# Fitting a minibinder to a Desertifilum thioredoxin family protein

The surface in question is a helical stretch and its neighbouring loops on a thioredoxin family protein from Desertifilum. The binder has 68 residues.

Target sequence: MHLVVIKFSSLTCATCQQMSRFDRRLVEEMGLTMVDVKMQDTATYKQYRHILLAQYPRKVGMQWPTYLVCQFPIETYQILGEISGEQQPQTFQQQLQAILALPEA

Starting binder: RPRISLYLRNPGRLSAADQMRFYDLIIKLEEYQADPDGREQVRRILRELRRLARENGFDESDYVFRVD

Modelled complex:
Amino acid sequence: MHLVVIKFSSLTCATCQQMSRFDRRLVEEMGLTMVDVKMQDTATYKQYRHILLAQYPRKVGMQWPTYLVCQFPIETYQILGEISGEQQPQTFQQQLQAILALPEA
Amino acid sequence: RPRISLYLRNPGRLSAADQMRFYDLIIKLEEYQADPDGREQVRRILRELRRLARENGFDESDYVFRVD
Repeated sequence: MHLVVIKFSSLTCATCQQMSRFDRRLVEEMGLTMVDVKMQDTATYKQYRHILLAQYPRKVGMQWPTYLVCQFPIETYQILGEISGEQQPQTFQQQLQAILALPEA
Repeated sequence: RPRISLYLRNPGRLSAADQMRFYDLIIKLEEYQADPDGREQVRRILRELRRLARENGFDESDYVFRVD
């Protein structure tokens, strides 16, 4: 089992572009893999869509980008936490650390 | 083989949820275009895409249909 950060984003989203300046670096510095899922890449989106729907079954309160911190393999994924919307780099890192520090229960 | 694509030129009026609805409809469109019996479903999906645009205040200049 391994930890993956799935970023759901849109190419037409300015916040998604701003976050891209640091998000992969910070995720990788924490030893995690980041998968970038752009809505316009429908083949990739189709592969991960069910995980986003598990977090937002009614799509209420969604913001771009949405990061889901997951435990893989994907066939038995678990969502450990969520970060969404515009974040400062330090806040993004702190939220990742908080999610990873939570006990699995 | 012809494919219909939809791109949002000015998506600032769409929430993330409505963008997800758009792209969910695009996925269904792609699936039904590949189905030899899917013509009616394609027409339904295109009507839904137009309805979603109207509900969110888009006009046709806000997105681009392409047939490849």

The target's helical stretch presents T42, Y45, K46, R49, L52 and L53, and its loops add S10, T12, M39, Q40, Y56, K59, M62, Q63 and W64. Every structure and binding outcome here comes from computation, with nothing measured. Each mutant is built from, and compared with, the best design so far.

## D24I

This swap replaces an aspartate in the binder's first helix with greasy isoleucine. The model cannot place the starting design reliably, so D24 has no known partners. The mutant comes out behind in the prediction. Its position is uncertain too, leaving no contacts to explain why.

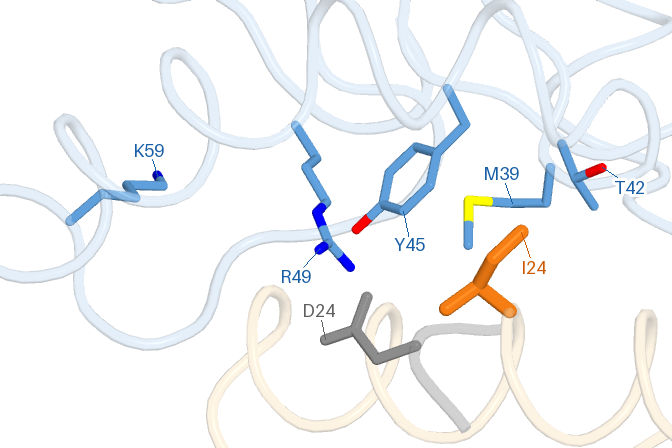
D24I near target Y45, R49 and K59, with the old side chain gray, the new one orange and target residues blue. Each close-up shows one of several predicted models, with close polar atoms joined by dashes; the description keeps to bonds found in a majority of the models.

## M20L and D24K

On the same helix, methionine becomes leucine and aspartate becomes positively charged lysine; neither original has an established contact. The pair underperforms in silico. The complex remains unsettled, and the swaps cannot be judged separately.

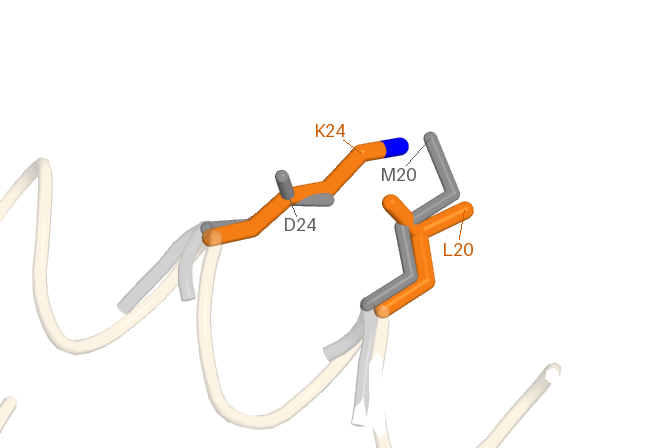
M20L and D24K, with the old binder laid onto the new pose and no target residue near enough to draw.

## P11D

Binder P11, in a loop before the helix, also has no established partners. Swapping it for aspartate brings a large predicted gain, and this mutant becomes the best design so far. The binder now docks convincingly, with D11 hydrogen bonding to target T12 and Q40. Proline's side chain cannot make such bonds, so the carboxylate plausibly anchors the loop, though a freer backbone may also help.

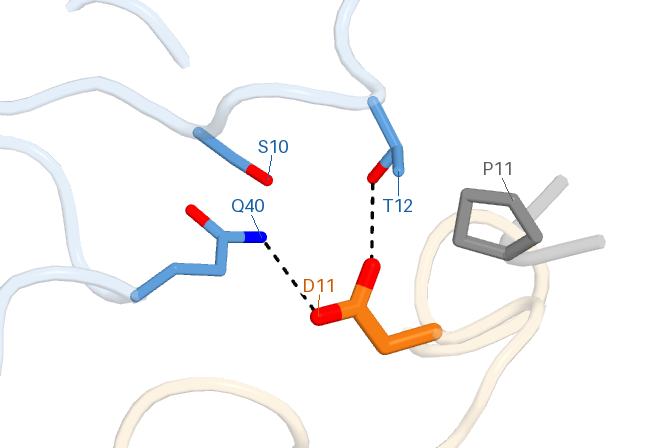
P11D with target S10, T12 and Q40.

## A16G, R21Q and D24P

In the binder's helix, A16 nestles against target M62, Q63 and W64, and R21 leans on target K59. Binder D24 hydrogen bonds to target Y45 and forms salt bridges with R49 and K59. The mutant is far less likely to bind, by the model, and loses its defined placement. Glycine and proline both tend to weaken helices, and the salt-bridging acid is gone, so several causes are plausible.

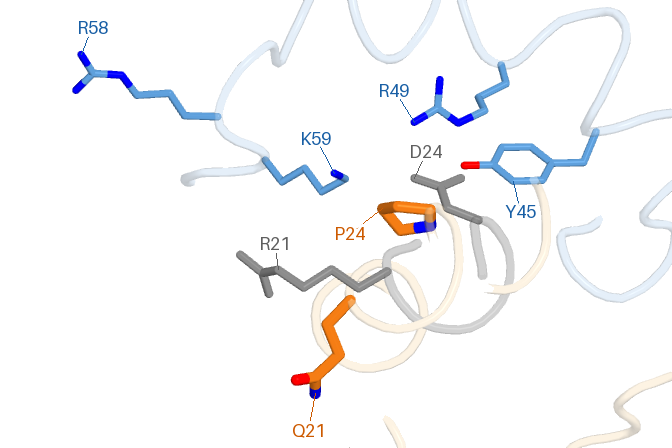
D24P and R21Q near target Y45, R49, R58 and K59, with the mutant laid onto the earlier design's pose.

## K28D

This swap reverses the charge of binder K28, a helix residue with no lasting hold on the target. The prediction is essentially unchanged, and the swap is not kept. D28 does form a salt bridge with target R49, but a new contact need not bring a net benefit.

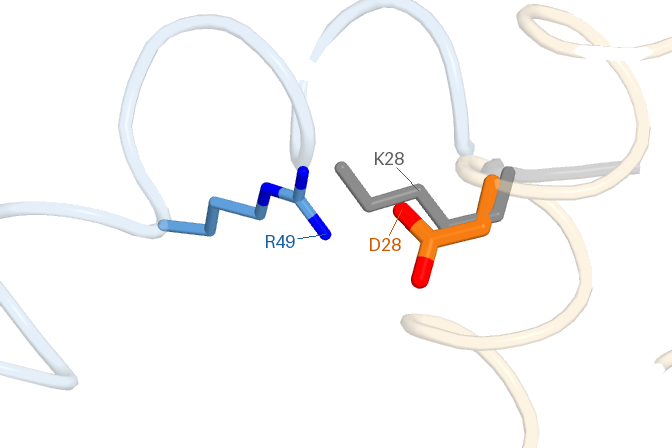
K28D with target R49.

## Y23H

Binder Y23 lays its ring against target M39, Q40, T42 and Y45. With histidine here, the mutant falls far behind in the prediction. No dependable complex emerges, perhaps because the smaller, more polar ring cannot cover the same patch.

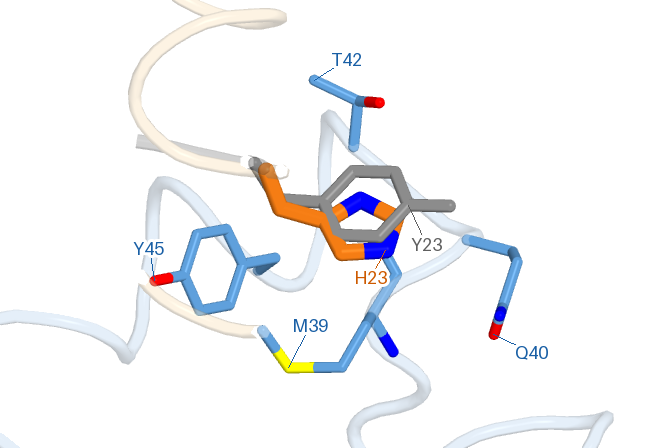
Y23H with target M39, Q40, T42 and Y45.

## A17G and R21E

Binder A17 and R21 both rest against target K59; one loses its methyl group and the other reverses charge. The mutant holds level in silico and is set aside. G17 only grazes target K59 and M62, and E21 just brushes K59. The original packing seems dispensable, although the swaps could offset each other.

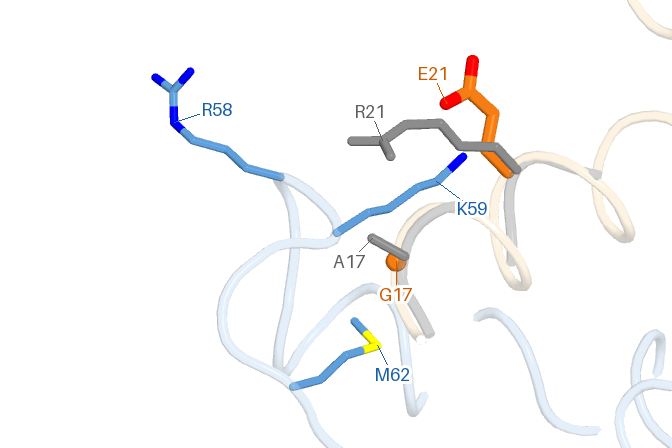
A17G and R21E with target R58, K59 and M62.

## M20Y

Binder M20 reaches from the helix among target M39, L52, L53, K59 and M62. Tyrosine in its place gives a predicted loss. The ring picks up target F8 and W64 but leaves L53 and K59. Binder Q19 also loses its hydrogen bond to target W64, and binder R21 slips off target K59. A rigid ring probably disturbs a fit that flexible methionine accommodates.

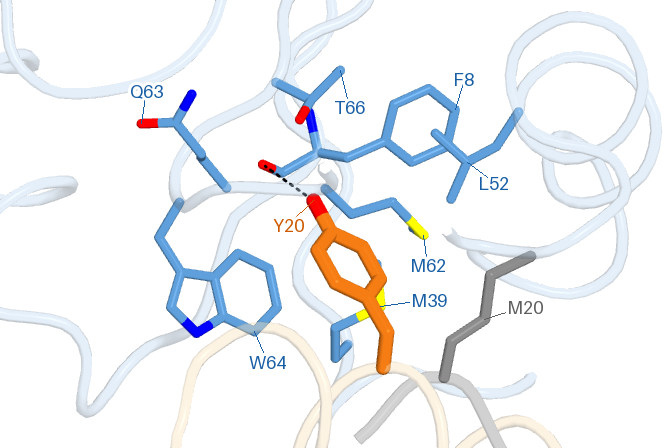
M20Y with target F8, M39, L52, M62, Q63, W64 and T66.

## A16L

This swap enlarges the binder alanine lying against target M62, Q63 and W64. By the model, the mutant is much less likely to bind. It has no reliable docking position, which suggests the helix sits too close to this target loop to admit leucine.

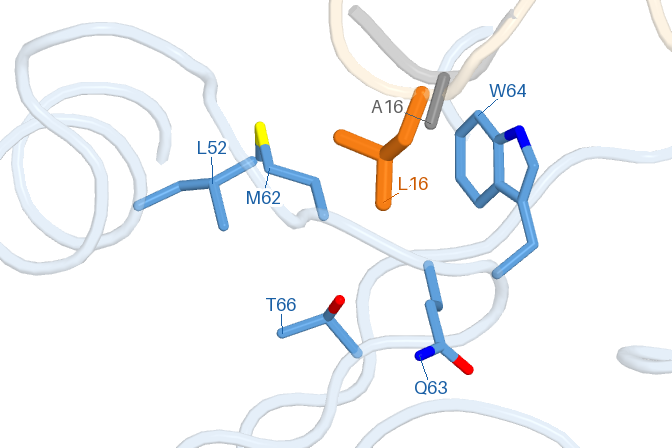
A16L with target L52, M62, Q63, W64 and T66.

## I27V, K28D and E30Q

Further along the binder's helix, I27 contacts target Y45 and K46, K28 has no steady partner, and E30 skims target T42. The triple mutant comes out ahead in the prediction and becomes the best design so far.

V27 rests against target K46 and R49, D28 pairs with R49, and Q30 hydrogen bonds to T42. Binder D24 also gains a backbone hydrogen bond with target R49. The smaller valine may let these polar groups settle into place. K28D alone was neutral, so the benefit probably involves the other swaps, but their shares are unknown.

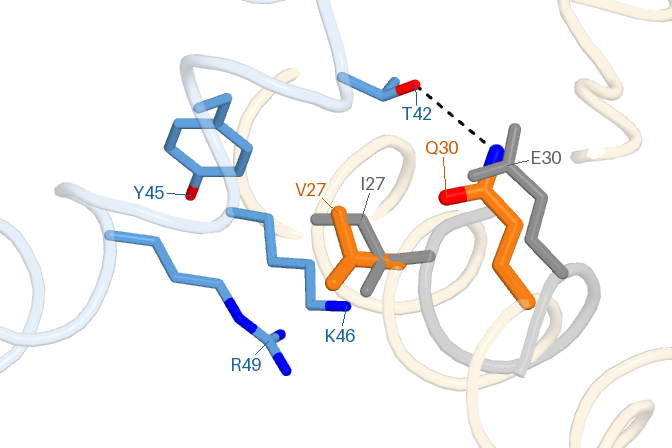
I27V and E30Q with target T42, Y45, K46 and R49.

## D24H, Q30N and E31Q

Binder D24 engages target Y45 and R49, Q30 hydrogen bonds to target T42, and E31, also helical, forms a salt bridge with target K46. Together the swaps cause a large predicted loss. H24 hydrogen bonds to target R49 and meets L53, but leaves Y45. The shorter N30 hardly reaches target T42, and Q31 only grazes K46 and R49. Removing acids that face positive charges is a likely contributor.

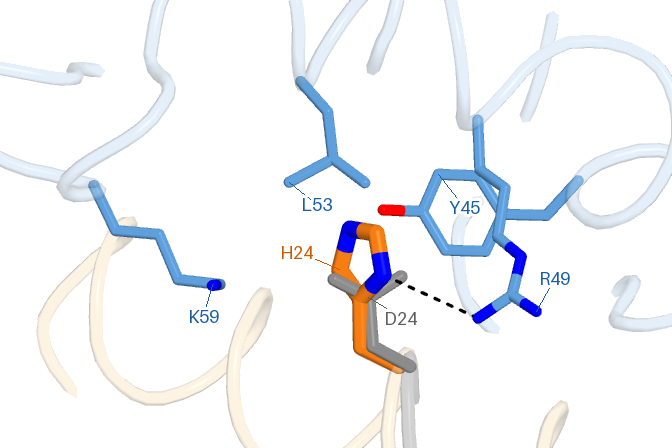
D24H with target Y45, R49, L53 and K59.

## V27L and E31L

Binder V27 lies against target K46 and R49, while E31 pairs with K46. With leucine at both positions, the mutant underperforms in silico. L27 contacts target T42, Y45 and K46, and L31 finds no stable partner. The links from binder D28 to target R49 and binder Q30 to target T42 vanish, as does D24's backbone bond. Extra bulk and lost charge may both unsettle this polar network.

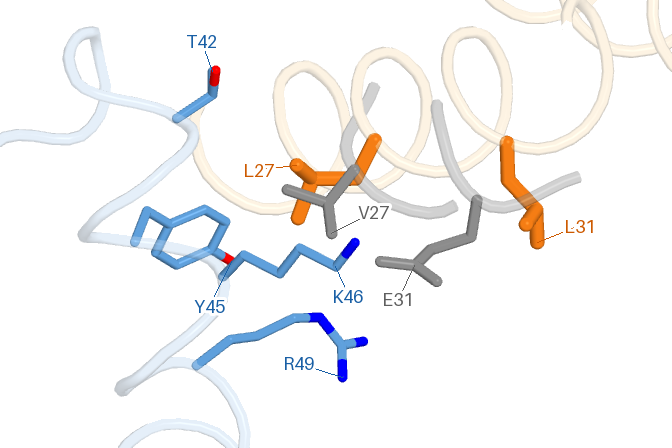
V27L and E31L with target T42, Y45, K46 and R49.

## A16M, Y23M and D24M

Methionine replaces binder A16 beside the target's M62 loop, Y23 on the patch around target M39, and D24 at target Y45 and R49. The prediction puts this mutant far behind, without a trustworthy arrangement. Crowding, the missing ring and the missing charge could each contribute.

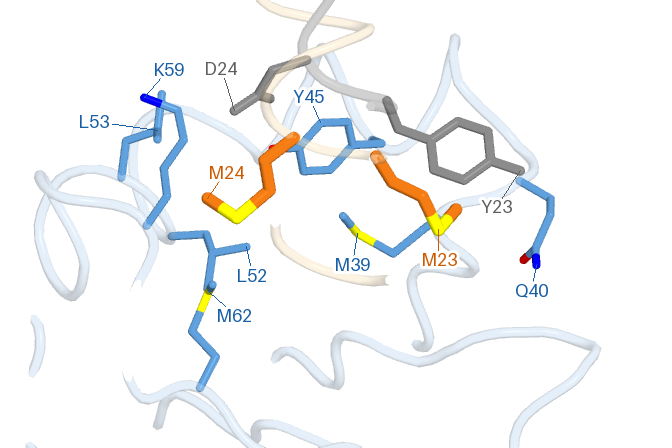
D24M and Y23M with target M39, Q40, Y45, L52, L53, K59 and M62.

## A17D, D24K and E31K

Binder A17, touching target K59, turns acidic, while D24 and E31, paired with target R49 and K46 respectively, turn basic. The result is a steep predicted loss, and the model can no longer place the binder. The new lysines would face positive target residues, so repulsion is plausible, though A17D's part is unknown.

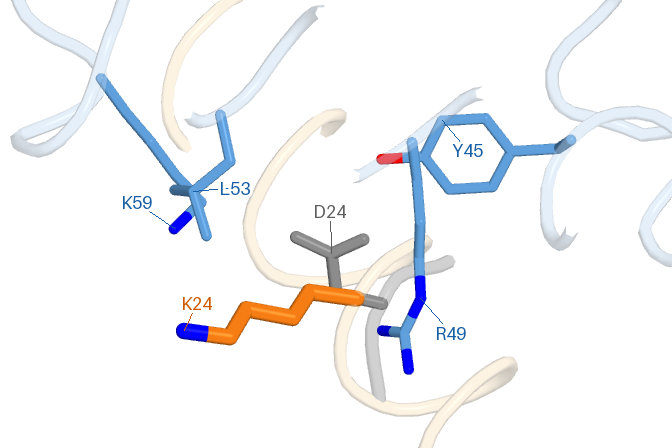
D24K near target Y45, R49, L53 and K59, with the mutant laid onto the earlier design's pose.

## Y7R and A17G

Binder Y7 sits in the first strand without a consistent target contact, and A17 rests on target K59. This mutant is more likely to bind, by the model, and takes over as the best design so far. R7 has no steady partner either, G17 only brushes target K59 and M62, and binder M20 loses touch with target M39 and M62. These contacts do not explain the gain.

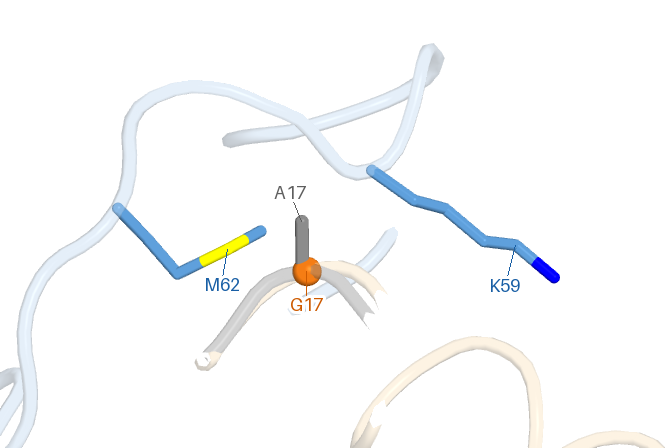
A17G with target K59 and M62.

## Q19W and R21E

Binder Q19 hydrogen bonds from the helix to target S10 and W64, while R21 lies along target K59 and bonds to its backbone. The mutant underperforms badly in silico. W19 presses against target M39 and W64 without those hydrogen bonds, and E21 scarcely meets K59. Binder D24, D28 and E31 lose contacts too. Since R21E was tolerated alongside A17G, bulky tryptophan is the stronger suspect, though it is not tested alone.

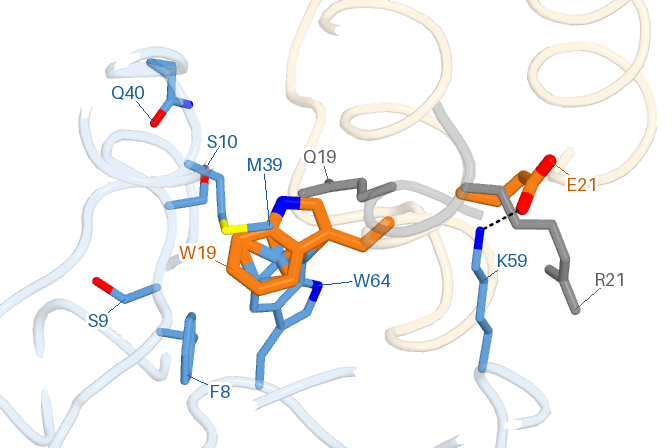
Q19W and R21E with target F8, S9, S10, M39, Q40, K59 and W64.

## R21E and E31D

Binder R21 again starts against target K59, and E31, now bridging target K46 and R49, is shortened by one carbon. The pair yields a predicted gain and becomes the best design so far. E21 forms a salt bridge with target K59, D31 keeps the one with K46, and binder M20 regains target M62. Better charge matching may help, but E21 formed no such bridge in earlier mutants, so its effect seems to depend on its surroundings.

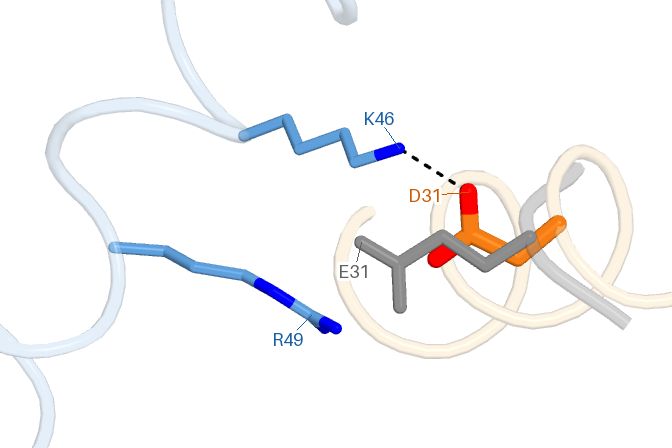
E31D with target K46 and R49.

## D24L

Binder D24 hydrogen bonds to target Y45 and forms salt bridges with R49 and K59. Leucine here leaves the mutant far behind in the prediction. L24 touches the same residues and keeps the backbone bond to R49, but loses the salt bridges and its bond to Y45. Binder Q19 also lets go of target T12, and small gains elsewhere do not compensate. This single swap suggests that the carboxylate matters, consistent with the predicted loss in every mutant that replaces it.

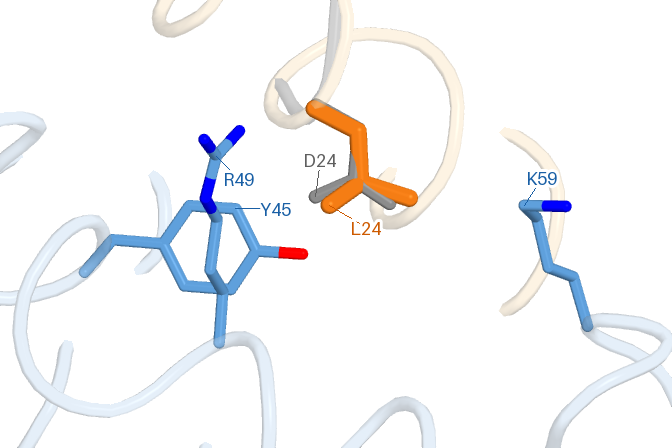
D24L with target Y45, R49 and K59.

## What this target wants from a binder

The best design overall carries Y7R, P11D, A17G, R21E, I27V, K28D, E30Q and E31D. It has a confidently modelled interface and far outperforms the start in silico.

Final binder: RPRISLRLRNDGRLSAGDQMEFYDLIVDLQDYQADPDGREQVRRILRELRRLARENGFDESDYVFRVD

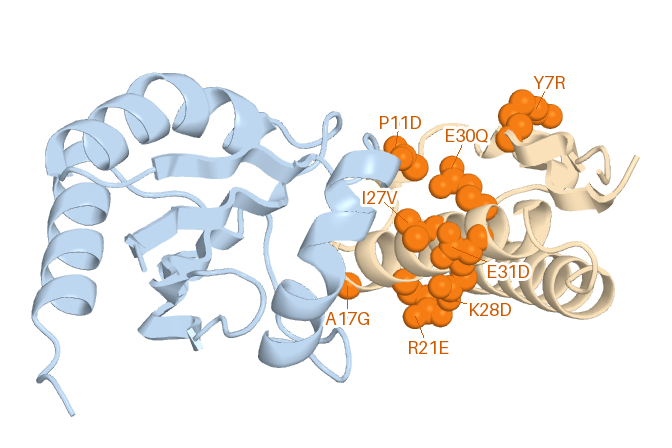
The final complex, with the target pale blue, the binder pale orange and side chains that differ from the start as orange spheres.

The predictions favor a helix with an acidic flank facing the target's positive charges. Binder D24 is central, reaching target Y45, R49 and K59. Binder E21, D28 and D31 pair with target K59, R49 and K46 respectively, though their individual value is less certain.

Alongside, the model prefers a close fit: small alanine at binder position 16, flexible methionine at 20, a tyrosine ring at 23 and, more tentatively, compact valine at 27. Hydrogen bonds secure the edges, from binder D11 to target Q40, Q19 to target S10, T12 and W64, and Q30 to target T42.

The predictions argue against extra bulk at binder positions 16, 19 and 20, giving up the tyrosine at 23, and removing the negative charge at 24 or, less certainly, 31.